Researcher: The target is a DUF1993 domain-containing protein from unclassified Gammaproteobacteria.

Target sequence: MIDIATRFRSSNVQWTENPVSNFYDVSVGTYNQVLGGVQIVLSKAREHFEGEGTDLAEIVQTQLHDDMLPFWFQITSVAHHSKSGLDALATGQFSPPTRPENPTWDSLVALIDEAKGVVDAADAEAINAREDGEVVFSRGDFSMAFKASDFILTFSLPNLYFHATTTYDILRMKGVPLGKMDFLGRMRTKG

Starting minibinder: MSDEEREALIRLLRAFAKRFDDPDSKVSFSGNDIDDEDLLWILKDLFGDDPHRLYKRLKRRRR

Predicted complex (target, then binder):
């Protein structure tokens, strides 16, 4: 039979039975893909900089533009809008990231690897059960409440992409031979 | 951070919160009970820019 993707009569609109198969795939599945891409990007960057003799501590502090936050903040935010976003689905609470005390290249790689491990271990049934829950972003007397699926789709994932792309762009600006396929990692193609 | 910068950044965050001001809005911020560190980290997380540079841009536009 026609697969879930129902063929639309016009090339301008493609109807699928359900554009998202389940909440786990959209949230954790996306986190997993982006984190994997960042791992590849960081690995290639390390190899490149070591080959050049570039001081990794300088890269840790590099800004894409002088009013943007440095590389370490980009990496911290990638982990925050993946691992911490996942944690927020369980607790209902999300806050700005904790300041890292003394970020180094190795500590930032470890942060991404830890986030990847947590995301890889997430239980699909538990995540899917949270779809209609609430997540509140709060700190001090600021609060912003979301339905959990809206938190993922309109806040967490856009931020994840923003900071992962900024990570890629800082490294590319510094001469690392990266391509878009490194950033995309493993796409989830039908087949 | 100066009192002037702090007040400008509080106004920025209030303006952000006001963008969601509709009958179903779930955003709340008074600015009366927030310390500097919390204010700066909220702004970093929401805007992605250095808050001191945001202040300088706001100051230029208001002049």
């Amino acid at each position: 039979m026609i697969d879930i993707a129902t063929r639309f009569r016009s090339s301008n609109v493609q109807w699928t039975e359900n554009p998202v198969s389940n909440f786990y795939d959209v949230s954790v599945g996306t986190y997993n893909q982006v984190l994997g891409g960042v791992q590849i990007v960081l690995s290639k960057a390390r190899e490149h900089f070591e080959g050049e003799g570039t001081d990794l501590a300088e890269i840790v502090q590099t800004q894409l533009h002088d009013d943007m936050l440095p590389f370490w903040f980009q990496i911290t935010s990638v982990a925050h809008h993946s691992k911490s976003g996942l944690d927020a689905l369980a607790t209902g609470q999300f806050s700005p990231p904790t300041r890292p005390e003394n970020p180094t290249w190795d500590s930032l790689v470890a942060l991404i690897d830890e986030a990847k491990g947590v995301v890889d271990a997430a239980d699909a049934e538990a995540i899917n059960a949270r779809e209609d829950g609430e997540v509140v972003f709060s700190r001090g007397d600021f609060s912003m409440a979301f339905k959990a699926s809206d938190f993922i789709l309109t806040f967490s994932l856009p931020n994840l992409y923003f900071h992962a792309t900024t990570t890629y762009d800082i490294l590319r600006m510094k001469g690392v031979p990266l391509g878009k396929m490194d950033f995309l990692g493993r796409m989830r193609t039908k087949g | 951070m100066s009192d002037e910068e702090r007040e400008a950044l509080i106004r920025l965050l209030r303006a952000f919160a006001k963008r969601f001001d509709d009958p179903d809005s779930k955003v709340s911020f008074s600015g009366n009970d927030i310390d500097d560190e919390d204010l700066l980290w909220i702004l970093k997380d929401l805007f992605g820019d250095d808050p001191h540079r945001l202040y300088k841009r706001l100051k230029r536009r208001r002049r």

Modeller: All structures and binding effects discussed here are computed, not measured.

Researcher: The first candidate changes the binder with F16→Y, S30→D and D38→N. Gain, loss or neutral?

Modeller: A large predicted loss, with no reliable pose. Originally, F16 touches target F142 and M144, S30 hydrogen-bonds to target D141, and D38 forms a salt bridge with target R139. Putting an acid beside D141 and removing one beside R139 could both hurt.

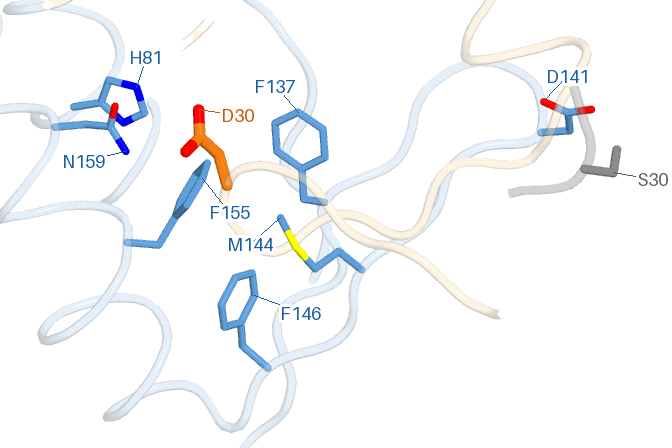
S30→D overlaid on the earlier pose near target D141, with old side chains gray, new ones orange and target residues blue. Each close-up shows one of several predicted models, with close polar atoms joined by dashes; the text goes by what most predictions agree on, which may be fewer bonds.

Researcher: How would you characterise S28→V, I42→V and K44→L?

Modeller: Unfavourable: predicted binding suffers. The changed residues keep their contacts, and leucine even removes a positive charge near target R99. Binder L46 loses target F155, but otherwise the contacts explain little.

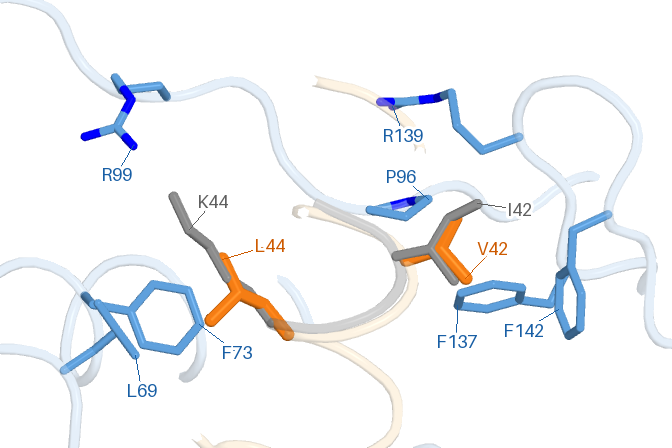
I42→V and K44→L with target L69, F73, R99, R139 and F142.

Researcher: Can I order S28→T, F29→Q and K44→M without losing binding?

Modeller: No, predicted binding drops sharply. Positions 28 and 44 keep their partners, but Q29 loses target D141 and binder F16 loses target F142. A new salt bridge from binder E37 to target R99 apparently cannot compensate.

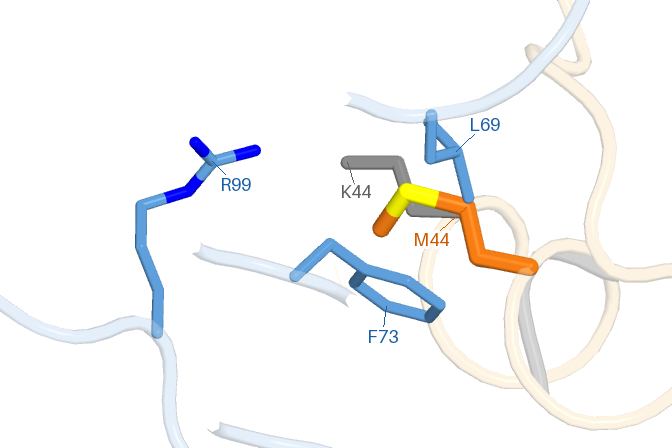
K44→M beside target L69, F73 and R99.

Researcher: What label fits F16→L, V27→L and L46→F?

Modeller: A large computed loss. L27 keeps its contacts and F46 adds target F137 and M144, but L16 no longer rests against target F142 and M144. Binder W41 and K44 also shed aromatic partners, so the redistributed bulk may spoil the fit.

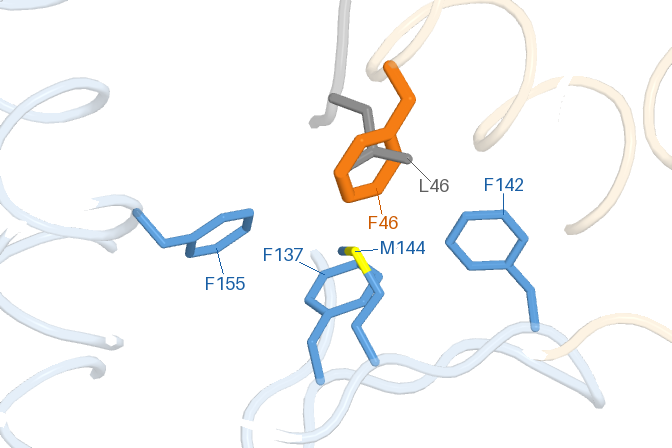
L46→F among target F137, F142, M144 and F155.

Researcher: What is the effect of F29→W with D33→E?

Modeller: Modelled binding weakens. Both sit in the binder loop that holds target D141. W29 adds a hydrogen bond to it, but E33 loses the backbone pairing and binder N32 loses its bond. Larger side chains may distort this loop.

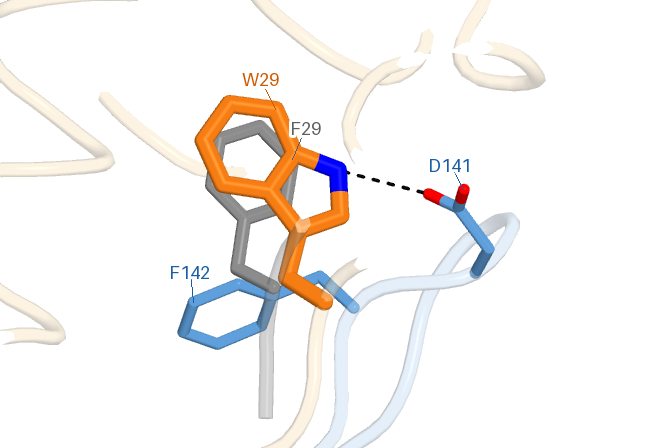
F29→W beside target D141 and F142.

Researcher: Could I order S28→T with S30→T?

Modeller: Yes, binding is expected to hold steady. Threonine preserves the hydroxyl, position 28 still pairs with target S143 through the backbone, and position 30 still bonds to target D141. The current lead stays.

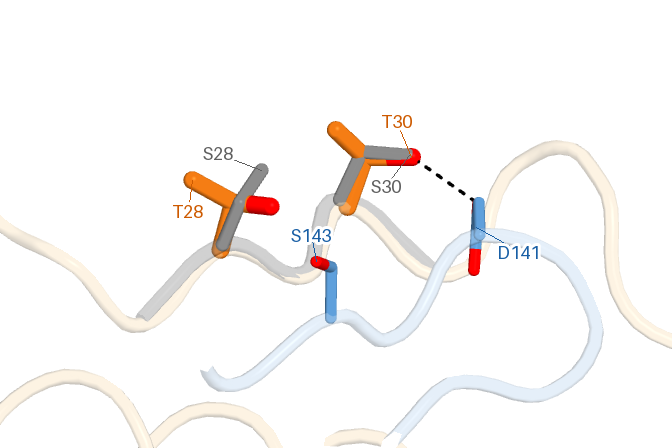
S28→T and S30→T with target D141 and S143.

Researcher: Is D33→I with D45→S a gain, a loss or neutral?

Modeller: A large predicted loss, leaving no trustworthy pose. In the current lead, D33 bonds to target D141, while D45, on the second helix, hydrogen-bonds to target H81. Isoleucine may reshape the loop, and serine may fall short of the histidine.

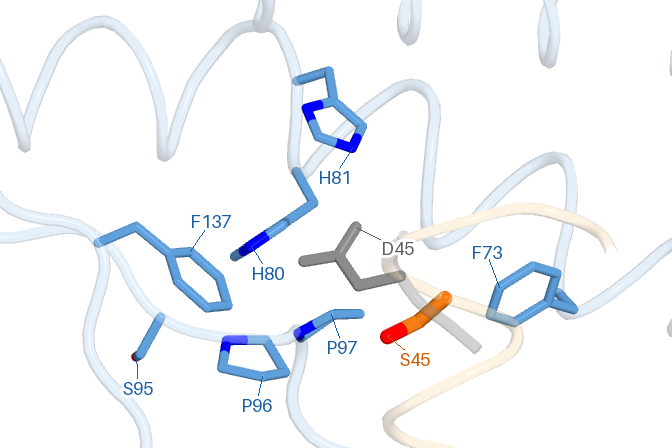
D45→S near target H81, P96 and F137.

Researcher: How do D50→G and R53→Q affect binding?

Modeller: Unfavourably, by prediction. G50 keeps the backbone bond to target D67, but in the third helix Q53 loses arginine's salt bridge and hydrogen bond to target D66. This acidic target loop probably prefers a positive partner.

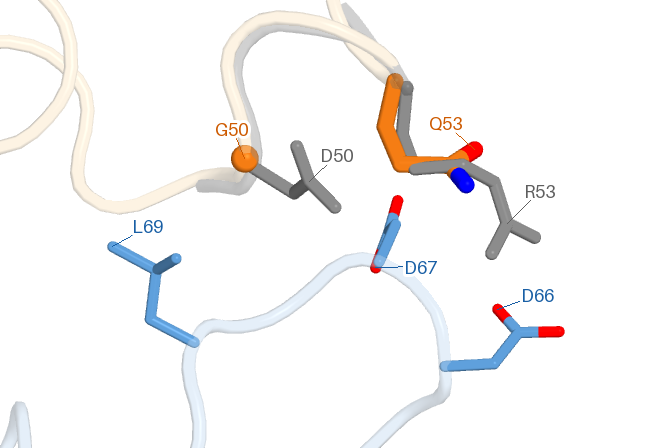
R53→Q and D50→G near target D66, D67 and L69.

Researcher: Can I order W41→E and K44→E without worrying about binding?

Modeller: Yes, predicted binding improves, and this becomes the current lead. Position 41 trades contacts with target W72, F73, P97 and R99 for a salt bridge to target R139. E44 still touches target L69 and F73, and attracts target R99 where lysine presumably repelled it. Charge matching seems to outweigh the lost ring, though neither change is tested alone.

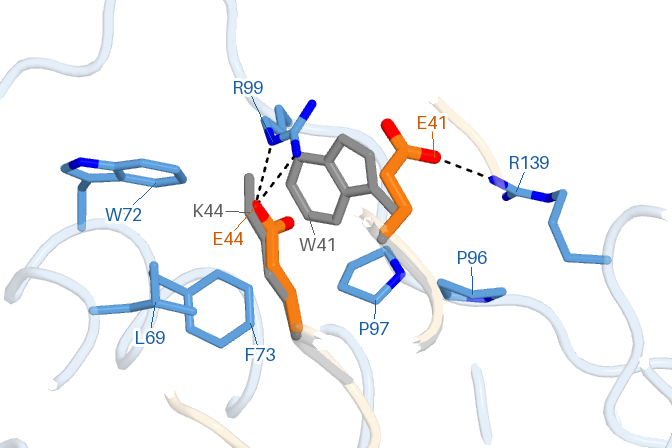
W41→E and K44→E with target W72, F73, R99 and R139.

Researcher: How would you label K26→A, S30→T and D38→E?

Modeller: Neutral in the model, so the current lead stands. Position 26 bonds to target A145 through the backbone, which alanine can do too. T30 retains its bond to target D141, and E38 touches target R139 without the former salt bridge.

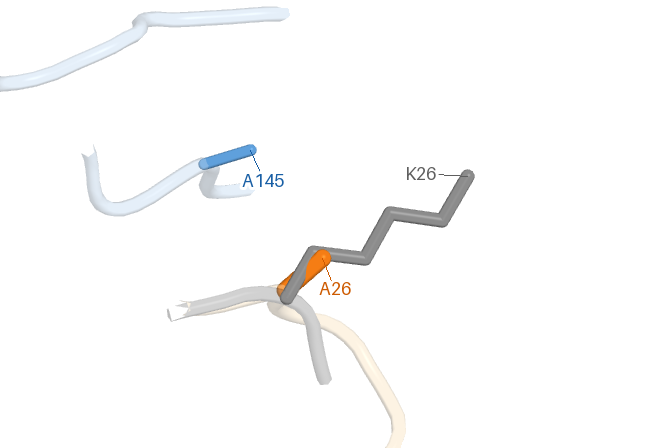
K26→A beside target A145.

Researcher: Characterise F29→L, G48→P and D50→N.

Modeller: Strongly unfavourable for predicted binding. L29 keeps its partners, P48 reaches target F162, and N50 adds target L69, so contacts don't explain it. Proline might strain the loop after the second helix, where glycine allows unusual backbone angles.

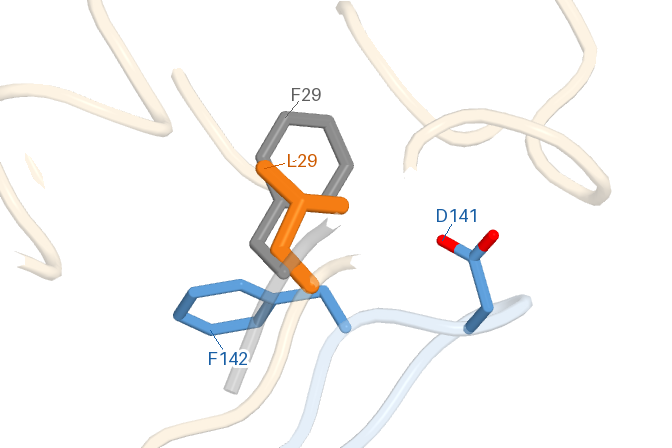
F29→L against target D141 and F142.

Researcher: Is G31→S with E41→A safe to order?

Modeller: No, binding is expected to drop. A41 touches target P96 but cannot form the salt bridge with target R139. Binder residues 31 to 33 also lose hydrogen bonds to target D141, suggesting that this turn needs glycine.

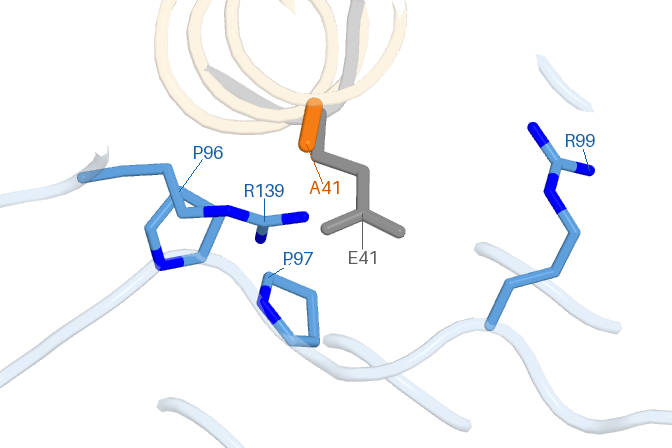
E41→A near target P96, R99 and R139.

Researcher: Gain, loss or neutral for K26→F, D33→N and E44→L?

Modeller: A predicted loss. F26 adds contact with target A145, and N33 keeps a backbone bond to target D141. However, L44 gives up the salt bridge to target R99, and binder E41 loses its own to target R139, which may be the greater cost.

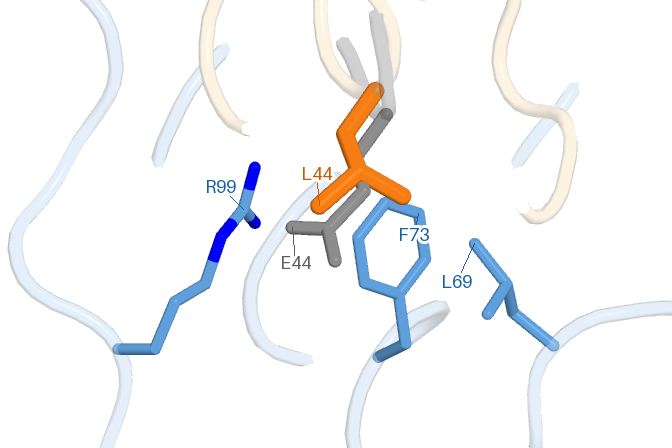
E44→L beside target L69, F73 and R99.

Researcher: What do I42→F and D49→A do?

Modeller: Computed binding suffers. F42 adds target P96, F137 and S138, and A49 removes a negative charge near target D67. Both look helpful, but binder R53 loses its salt bridge to target D66, perhaps because the ring shifts the fit.

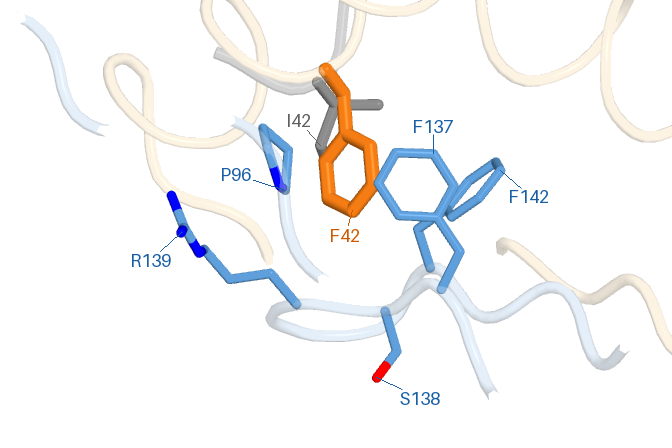
I42→F among target P96, F137, S138, R139 and F142.

Researcher: Would binding hold if I ordered K26→I with F29→Y?

Modeller: No, it is predicted to fall. I26 adds contact with target A145, and Y29 stays against target D141 and F142. Binder R53 loses its hydrogen bond to target D66, but the cause is unclear.

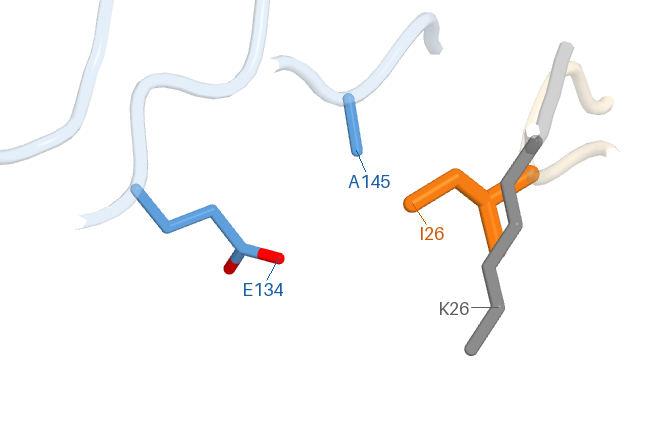
K26→I near target E134 and A145.

Researcher: Which label goes on S30→W with L46→W?

Modeller: A large modelled loss, without a dependable pose. Tryptophan replaces both a small hydroxyl bonded to target D141 and a leucine nestled against target F142 and F155. Either site may be too cramped.

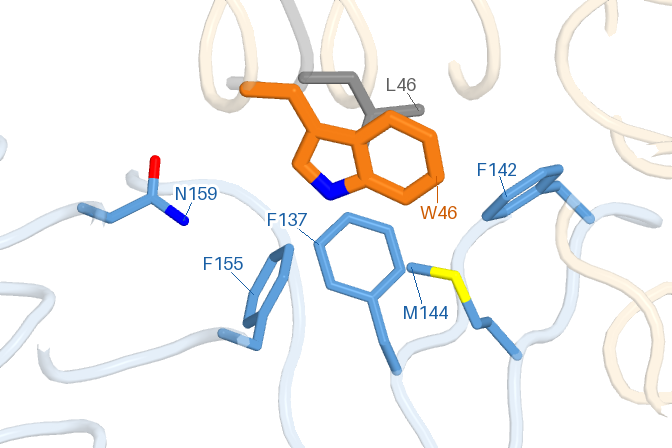
L46→W overlaid on the earlier pose, with target F137, F142, M144 and F155.

Researcher: How would you describe D38→E, I42→V and D45→E?

Modeller: Favourable: predicted binding improves, making this the current lead. E38 touches target R139 without a salt bridge, and V42 keeps isoleucine's partners. The longer E45 still bonds to target H81, and exchanges target P97 for F137 and F155. That reach may help, possibly with valine making room, but no candidate isolates it.

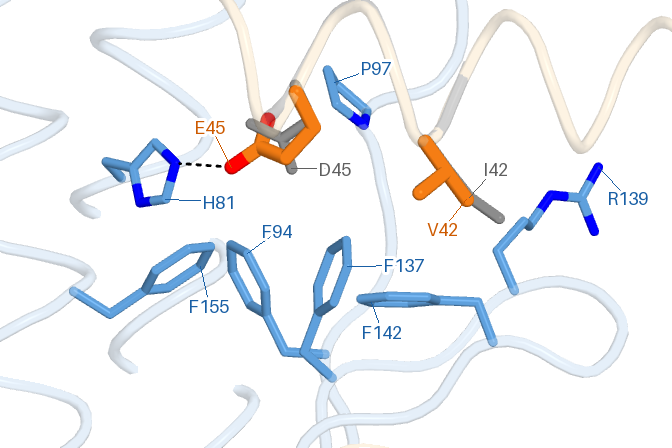
D45→E and I42→V with target H81, F137, R139, F142 and F155.

Researcher: Can I order D33→E with I34→P and keep binding?

Modeller: No, expect weaker binding. Position 33 lets go of target D141, position 34 leaves target G140, and binder N32 loses its bond to D141. Again, the loop's shape seems easily disturbed.

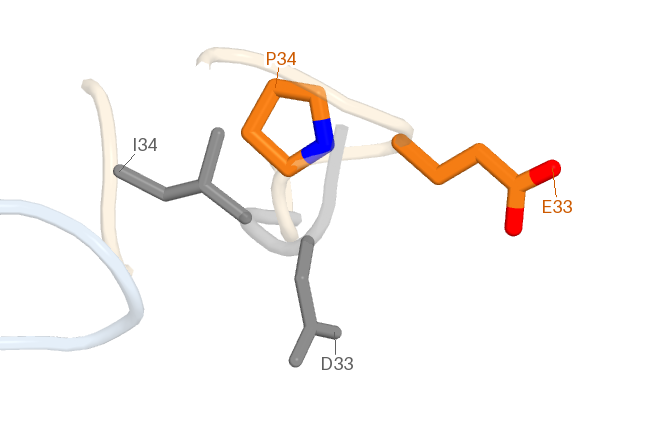
D33→E and I34→P with the old binder overlaid on the new pose, and no target residue near enough to draw.

Researcher: Which design is best overall?

Modeller: The one carrying D38→E, W41→E, I42→V, K44→E and D45→E. It has a confidently modelled interface and is predicted to bind better than the start.

Its sequence is: MSDEEREALIRLLRAFAKRFDDPDSKVSFSGNDIDDEELLEVLEELFGDDPHRLYKRLKRRRR

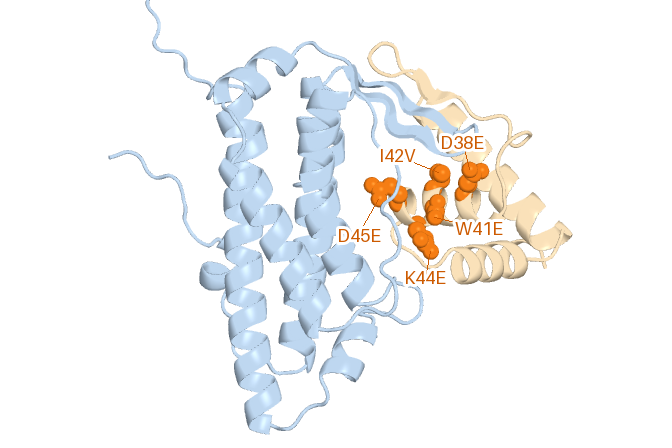
The final complex, with the target pale blue, the binder pale orange and changed side chains as orange spheres.

Researcher: What does this target want from a binder?

Modeller: The predictions favour hydrophobic binder residues L13, F16, V27, F29, V42 and L46 around target F142. Binder positions 26 and 28 pair through the backbone with target A145 and S143. The following loop holds target D141, preferably with serine or threonine at 30, glycine at 31 and aspartate at 33.

On the second helix, they favour glutamates at 41, 44 and 45, facing target R139, R99 and H81 respectively. On the third, binder R53 and R57 complement target D66 and D67.

They argue against larger rings at 29, aromatics at 42 or 46, prolines in the contacting loops, and stripping the charge from 41, 44, 45 or 53. These changes come in groups, so individual blame is uncertain, but extra contacts alone do not ensure better predicted binding.